The target is a DUF7668 domain-containing protein from Pseudomonas.

Target sequence: MESHKILDMICKVVSLLSSEEYDELEKLTSGTRLSSQELKQAILEYGEKICPLPPEALREVIIINICGSNHKSWSVTCPLWTDSKERSDLTIEMTIKENYPEDITVEIDNIHAL

Starting antibody Fv, numbered sequentially along each chain: VH: QVQLQESGPGLVKPSETLSLTCTVSGGSSSISGRNWGWIRQPPGKGLEWIGSIINGESTYYNPSLKSRVTISVDTSKNQFSLKMNSMTAADTAVYYCARLRGDYDARRRRLLHYKIVYWGQGTLVTVSS VL: QSALTQPPSVSGAPGQRVAISCTGSSANIGGGYYVHWYQQLPRTAPKLLIYGNSKRPSGVPDRFSGSQSGTSASLVITGLQPEDEADYFCQSSEGNGYVLVFGTGTKVTVL

Computed backbone of the complex, before any changes:
Amino acid sequence: MESHKILDMICKVVSLLSSEEYDELEKLTSGTRLSSQELKQAILEYGEKICPLPPEALREVIIINICGSNHKSWSVTCPLWTDSKERSDLTIEMTIKENYPEDITVEIDNIHAL
Amino acid sequence: QVQLQESGPGLVKPSETLSLTCTVSGGSSSISGRNWGWIRQPPGKGLEWIGSIINGESTYYNPSLKSRVTISVDTSKNQFSLKMNSMTAADTAVYYCARLRGDYDARRRRLLHYKIVYWGQGTLVTVSS
Amino acid sequence: QSALTQPPSVSGAPGQRVAISCTGSSANIGGGYYVHWYQQLPRTAPKLLIYGNSKRPSGVPDRFSGSQSGTSASLVITGLQPEDEADYFCQSSEGNGYVLVFGTGTKVTVL
């Protein structure tokens, strides 16, 4: 398993959130499960600005392999950091799939404060 | 760390309008994109939520106070304010400004709570002739 | 004029356990809105102590714990210390989440 590809996708999603590039995020996720407008609403109600993941954040990401499908899949739980450089209680959950070798896709499952 | 400081008169005459300002400084302190509130506490008594301004734009008020309360922002001074009309002795209290965080569950499309993550020091407002 | 109901006071000797109840309704706690707790030391502003029913912010000792069931919540202090003598308030939400509702407050006395 090439775990660096999974981590790169997680960082890409968070980077798009931090730069508020919701059109690009919608394109990346194809708007399945959760749309980028639903994500935007949750971040607005939370009331903080999201920053890119700092290097130490990667140790706090939970990645679980999902068994029983035709494709390799992973469930990801990723805490977010705010622009004060602090870990927040806001958490994004996503599913990453490898449809073919070198074909990685992502879906956003939820975002909420835990 | 974000700092919140209330300012305004400590004494207000009955029937007059209270005007308080909260100055936000430090850390991630921009008014825009963030959630703010006002809470009061009569001496020796409990806490009462007055109102909130969400994302620096949308206001929500305690239904029992709504007819006489206005919360507003001044982004150029990084301040938000409380005005409360028709003050009476029952409005004597310590007034706190606050920073809030919400939890909107995107799957449920439902706001689950706001919590108060930072409180100002509080300012006593006495209503007396 | 909603308020969450708390006992006016509880007391305990140092080292003991005290519990503070917070009783709401289907409009707030029973409607799925979280409960938060604030500690107010004498002559100070309140401080967030517990959030999301049971979570502790950084710097809050693990002798403070929270729980929720049905329309009620509870704050438990174990190993009671003299510095825990304070007022404690629960808080939840109503009105689609935008209306904040505080408990009536509980004074904890350390004997």

All structures and outcomes here are computed predictions, untested by experiment.

## Heavy 107

What does heavy R107A do to the starting design?

The mutant is expected to be a stronger binder and becomes the reference. In CDR-H3, arginine hydrogen-bonded to the target's D109 backbone but sat near target R33, another positive charge. Alanine removes that likely repulsion and still packs against target N110, adding a backbone hydrogen bond. Nearby, heavy D105 gains contacts with target N110 and H112, while heavy G102 loses its bond to target Y46.

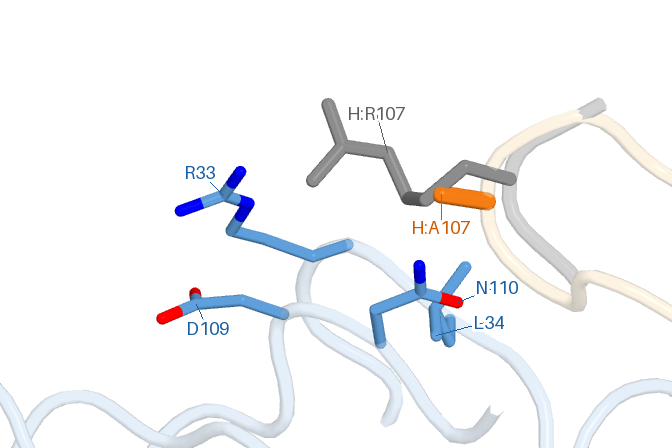
Heavy R107A near target R33, L34, D109 and N110, with the old side chain gray, the new one orange and target residues blue. In every panel, a dashed line is a polar contact in that particular model; the text follows the consensus of the predictions, so the two can differ.

## Heavy 99

Can histidine stand in for arginine, as in heavy R99H?

This mutant is inferior by the score, so the reference stays. The CDR-H3 salt bridge to target E48 becomes a hydrogen bond. Histidine is mostly uncharged and probably offers glutamate less attraction.

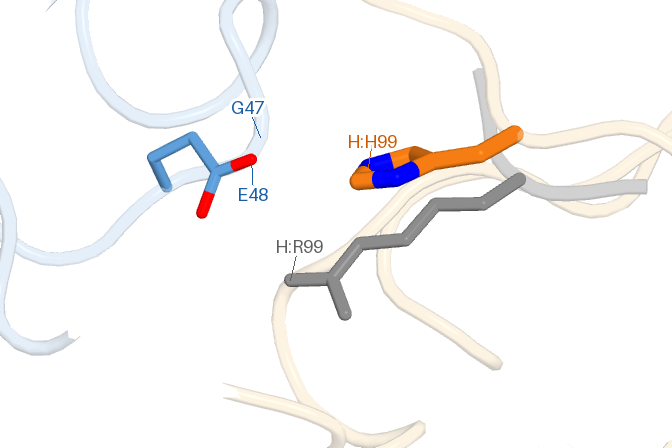
Heavy R99H beside target G47 and E48.

## Light 98

How does light Y98N fare?

It is expected to be a much weaker binder and is dropped. The CDR-L3 tyrosine lay against target E45 and hydrogen-bonded to it. Asparagine, apparently too short to reach, makes no lasting contact.

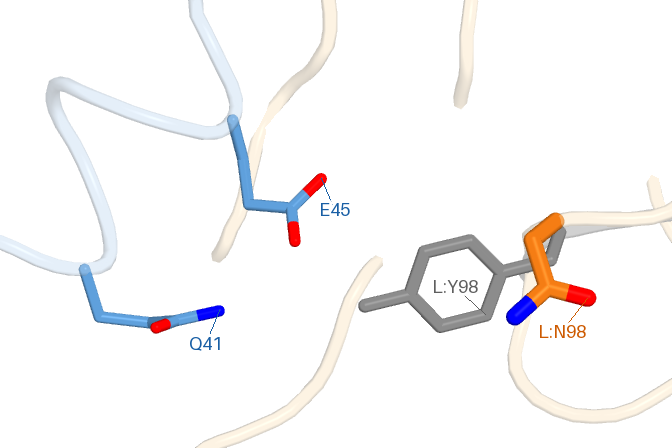
Light Y98N with target Q41 and E45.

## Heavy 102 and 104

What comes of heavy G102A+Y104F in CDR-H3?

The pair is far inferior by the score and is not kept. Glycine made a backbone hydrogen bond with target E45, which alanine only grazes. The ring at 104 leaves target Q41 and E45, keeps A42, and shifts toward Y46, L90 and I111 through A113. Heavy D103 loses target A113 and approaches the like-charged D89. The loop seems to rearrange, though this mutant cannot show which mutation is responsible.

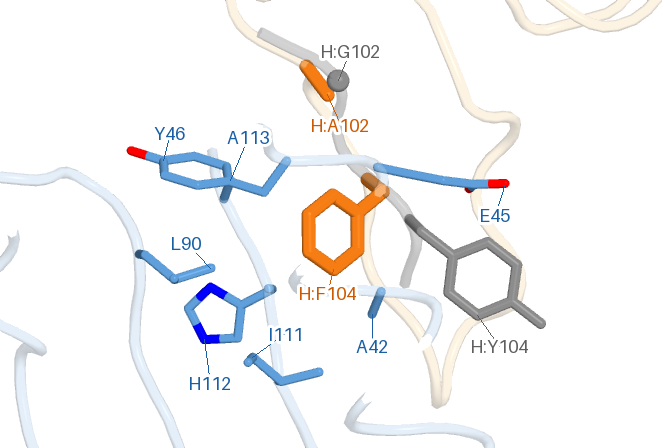
Heavy G102A+Y104F among target A42, E45, Y46, L90, I111, H112 and A113.

## Heavy 28 and 102

And heavy S28T+G102R?

A much weaker binder is expected, and the reference stands. Serine in CDR-H1 hydrogen-bonded to target D83, and glycine to the E45 backbone. The mutant cannot be placed reliably, so its contacts are unknown. Both substitutions tried at 102 accompany large losses, which suggests little room there, although neither comes alone.

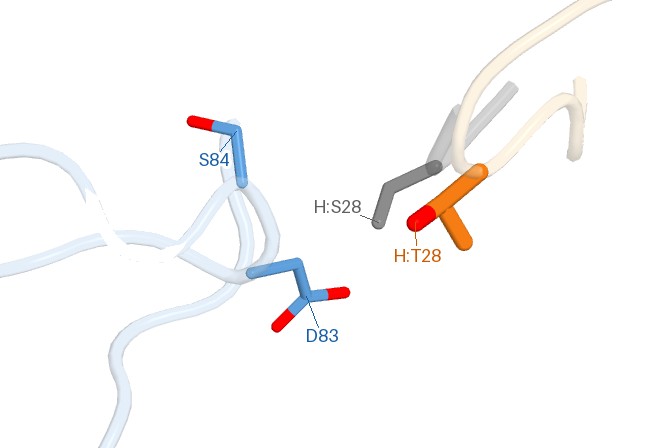
Heavy S28T laid onto the earlier design's pose, near target D83 and S84.

## Heavy 103

What happens with heavy D103L?

By the score it is far inferior, and it is discarded. The CDR-H3 aspartate packed against target A113 and hydrogen-bonded to its backbone. Leucine's side chain cannot make that bond, a plausible cause, but there is no dependable pose to confirm it.

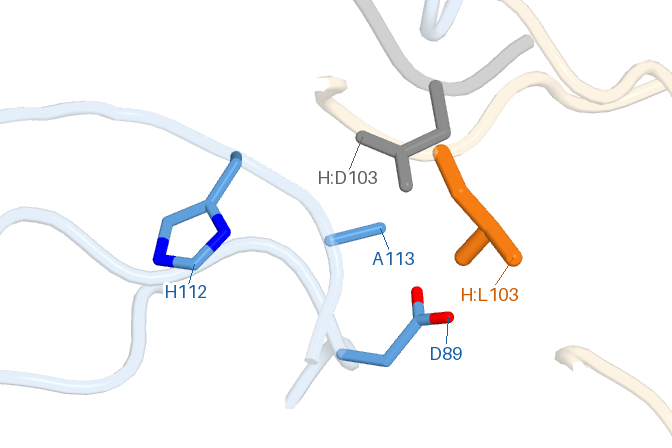
Heavy D103L laid onto the earlier design's pose, near target D89, H112 and A113.

## Heavy 104 and 114

Where does heavy Y104F+Y114T lead?

It leads to a much weaker predicted binder, leaving the reference in place. Heavy Y104 rested on target Q41, A42 and E45, and heavy Y114, also in CDR-H3, hydrogen-bonded to E45. Threonine may be too short for that bond, but the mutant's placement is uncertain and the two effects cannot be separated here.

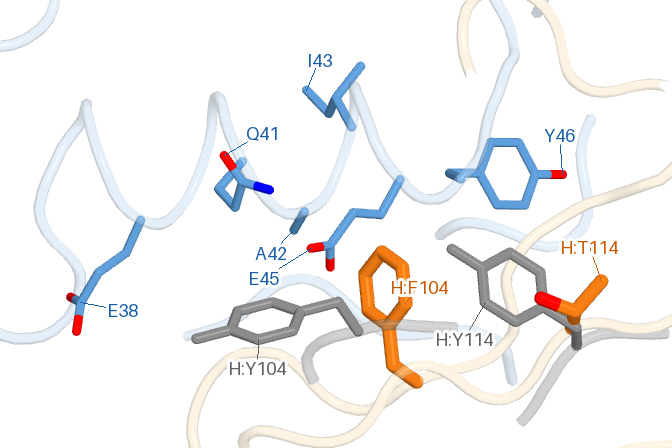
Heavy Y104F+Y114T with target E38, Q41, A42, I43, E45 and Y46.

## Heavy 99 and light 98

How does heavy R99H + light Y98R compare?

The combination is superior by the score, and both mutations enter the reference. Histidine again trades the salt bridge with target E48 for a hydrogen bond, while arginine replaces tyrosine's hydrogen bond and packing with a salt bridge to target E45. Since heavy R99H alone was a setback, the gain probably comes from light R98, which has both the reach asparagine lacked and a complementary charge.

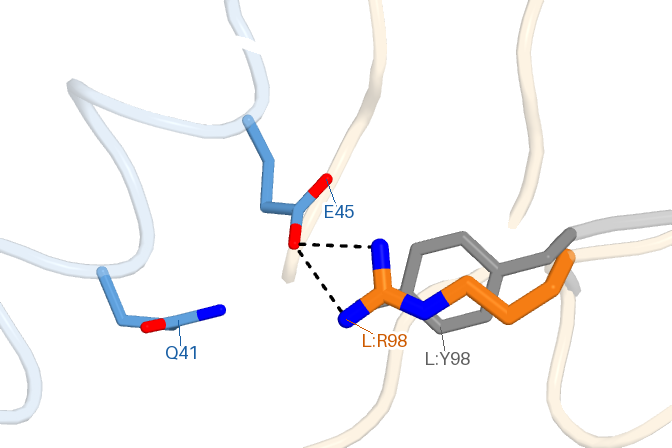
Light Y98R beside target Q41 and E45.

## Heavy 34

What is the effect of heavy R34M?

The mutant is expected to bind far more weakly and is set aside. This CDR-H1 arginine formed salt bridges with both target E48 and D83. Methionine, long but neutral, only brushes G47 and E48, so the charge appears to be what counts.

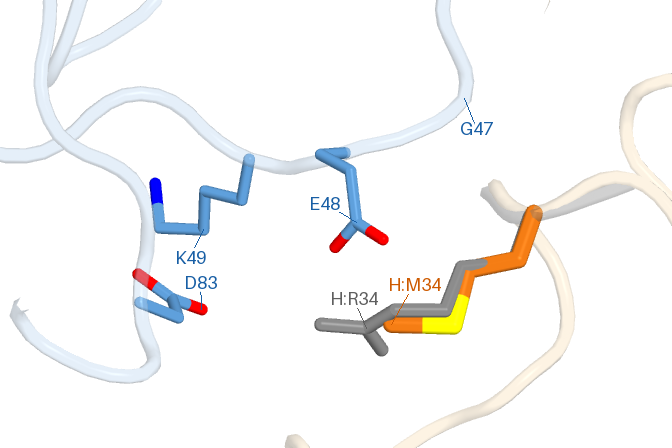
Heavy R34M near target G47, E48, K49 and D83.

## Heavy 109

What follows from reversing a charge with heavy R109E?

The result is far inferior by the score, so arginine stays. It packed against target E38 from CDR-H3 and formed a salt bridge with it. Glutamate puts two negative charges together, likely turning attraction into repulsion.

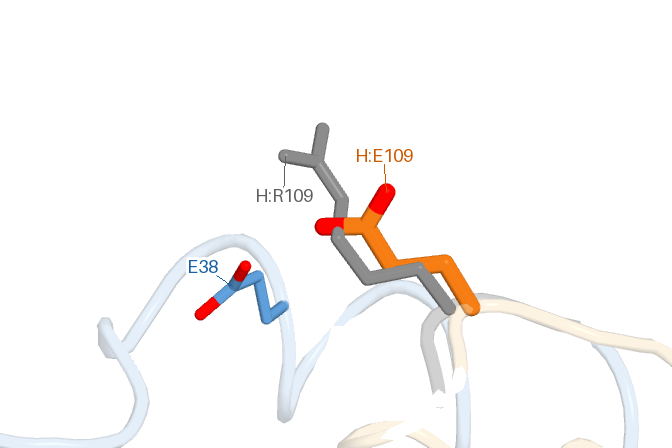
Heavy R109E beside target E38.

## Heavy 111 and light 51

How about heavy L111V + light Y51H?

Together they give a much weaker predicted binder, and neither is retained. The CDR-H3 leucine packed on target E45, but the shorter valine has no stable contact, and heavy Y104 loses E45 too. In the light framework, histidine packs on target A113 and L114, where tyrosine only skimmed D89 and L114. Lost packing around E45 may outweigh that gain, though neither mutation is tested alone.

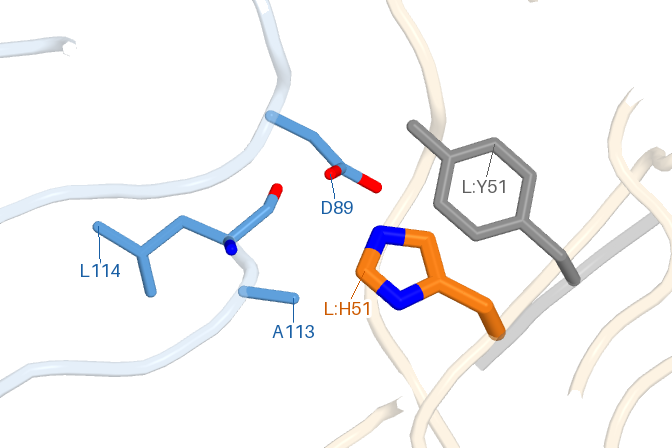
Light Y51H with target D89, A113 and L114.

## Heavy 35

What does heavy N35Y bring?

This mutant is far inferior by the score and goes no further. The CDR-H1 asparagine hydrogen-bonded to the target's E45 backbone. A bulky ring may not fit so close to the main chain, but without a credible pose that remains a guess.

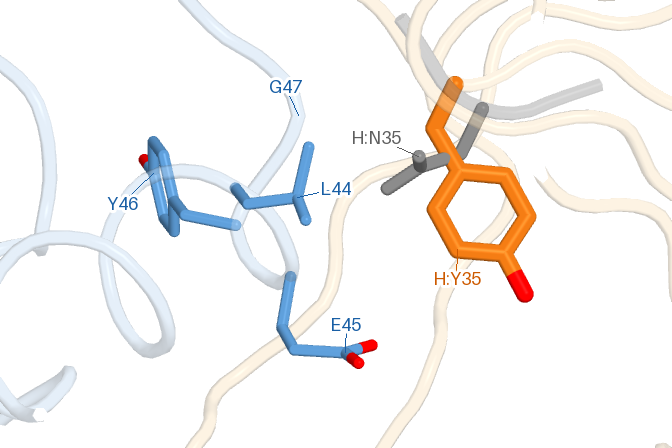
Heavy N35Y near target L44, E45, Y46 and G47.

## Heavy 104

What does heavy Y104F do by itself?

It is expected to be a stronger binder and takes over as the reference. Phenylalanine covers the same target residues as tyrosine, Q41, A42 and E45, so the hydroxyl seems dispensable. Heavy A106 gains packing on target L34 and I111, and heavy R109 bonds to the target's R33 backbone, suggesting a better-seated loop. The earlier pairs containing Y104F probably suffered from G102A and Y114T, although the reference has since changed.

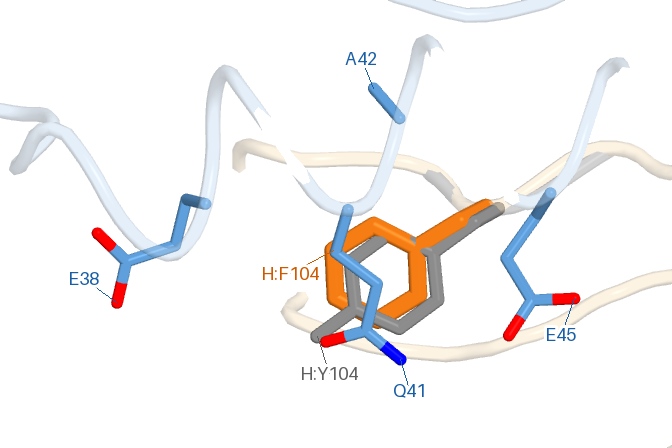
Heavy Y104F with target E38, Q41, A42 and E45.

## Heavy 33 and 100

How does heavy G33L+L100N turn out?

A far weaker binder is predicted, and the reference holds. Before and after, these CDR-H1 and CDR-H3 positions make only glancing contact, 33 around target G47 and E48, and 100 at Y46. Heavy A106 loses target E38, and heavy R109 its bond to R33, but the contacts do not readily explain so large a drop.

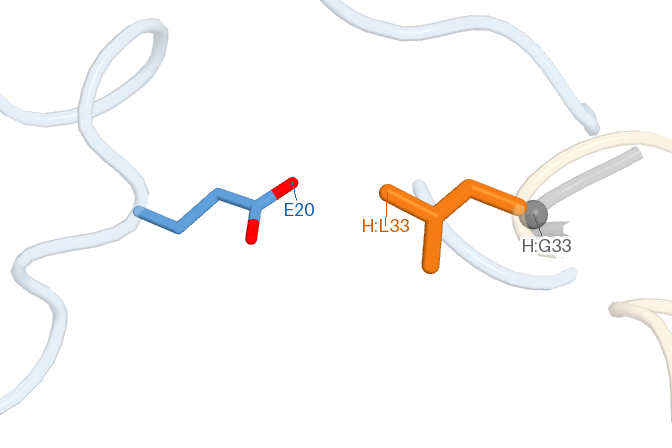
Heavy G33L near target E20.

## Heavy 101

What changes with heavy R101N?

The mutant is far inferior by the score and is not adopted. The CDR-H3 arginine packed on target Y46 and E48 and formed a salt bridge with E48. Asparagine hydrogen-bonds to both and still packs on Y46, but these neutral contacts apparently cannot replace the charge.

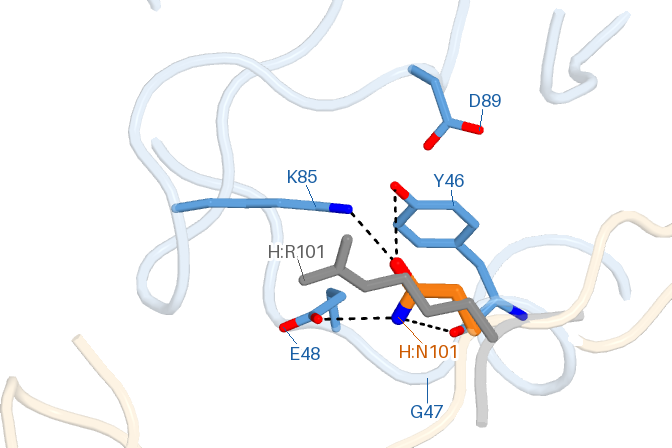
Heavy R101N among target Y46, G47, E48, K85 and D89.

## The resulting design

The best design carries heavy R99H+Y104F+R107A and light Y98R. It has a confidently modelled interface and is expected to be a much stronger binder than the start.

Its sequence: VH: QVQLQESGPGLVKPSETLSLTCTVSGGSSSISGRNWGWIRQPPGKGLEWIGSIINGESTYYNPSLKSRVTISVDTSKNQFSLKMNSMTAADTAVYYCAHLRGDFDAARRRLLHYKIVYWGQGTLVTVSS VL: QSALTQPPSVSGAPGQRVAISCTGSSANIGGGYYVHWYQQLPRTAPKLLIYGNSKRPSGVPDRFSGSQSGTSASLVITGLQPEDEADYFCQSSEGNGRVLVFGTGTKVTVL

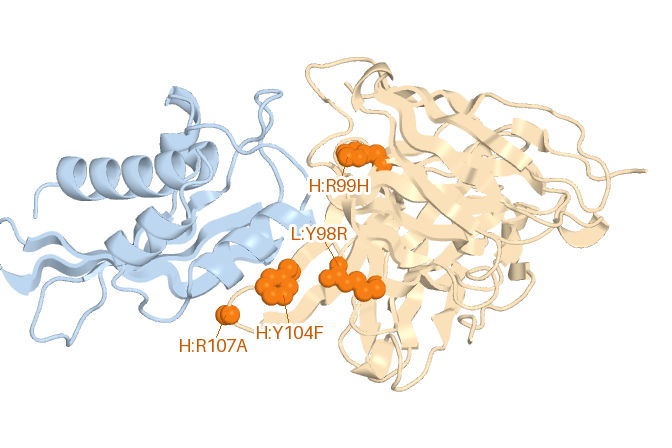
The whole final complex, with the target pale blue, the binder pale orange and side chains that differ from the start as orange spheres.

What does this target want from a binder?

The predictions favor long, positive side chains facing its acidic residues: heavy R34 at E48 and D83, heavy R101 at E48, heavy R109 at E38 and light R98 at E45. Heavy 99 can carry histidine alongside light R98, though arginine did better in the direct comparison. Near target R33, a small neutral residue is preferred at heavy 107.

They also favor phenylalanine at heavy 104 against the target helix, and the small polar heavy N35 and D103 for bonding to target backbone. Heavy G102, L111 and Y114 around target E45 look worth keeping, although that evidence comes only from paired mutations. The changes to avoid are those that put like charges together, neutralize heavy R34 or R101, crowd the backbone contacts, or shorten the side chains that reach E45.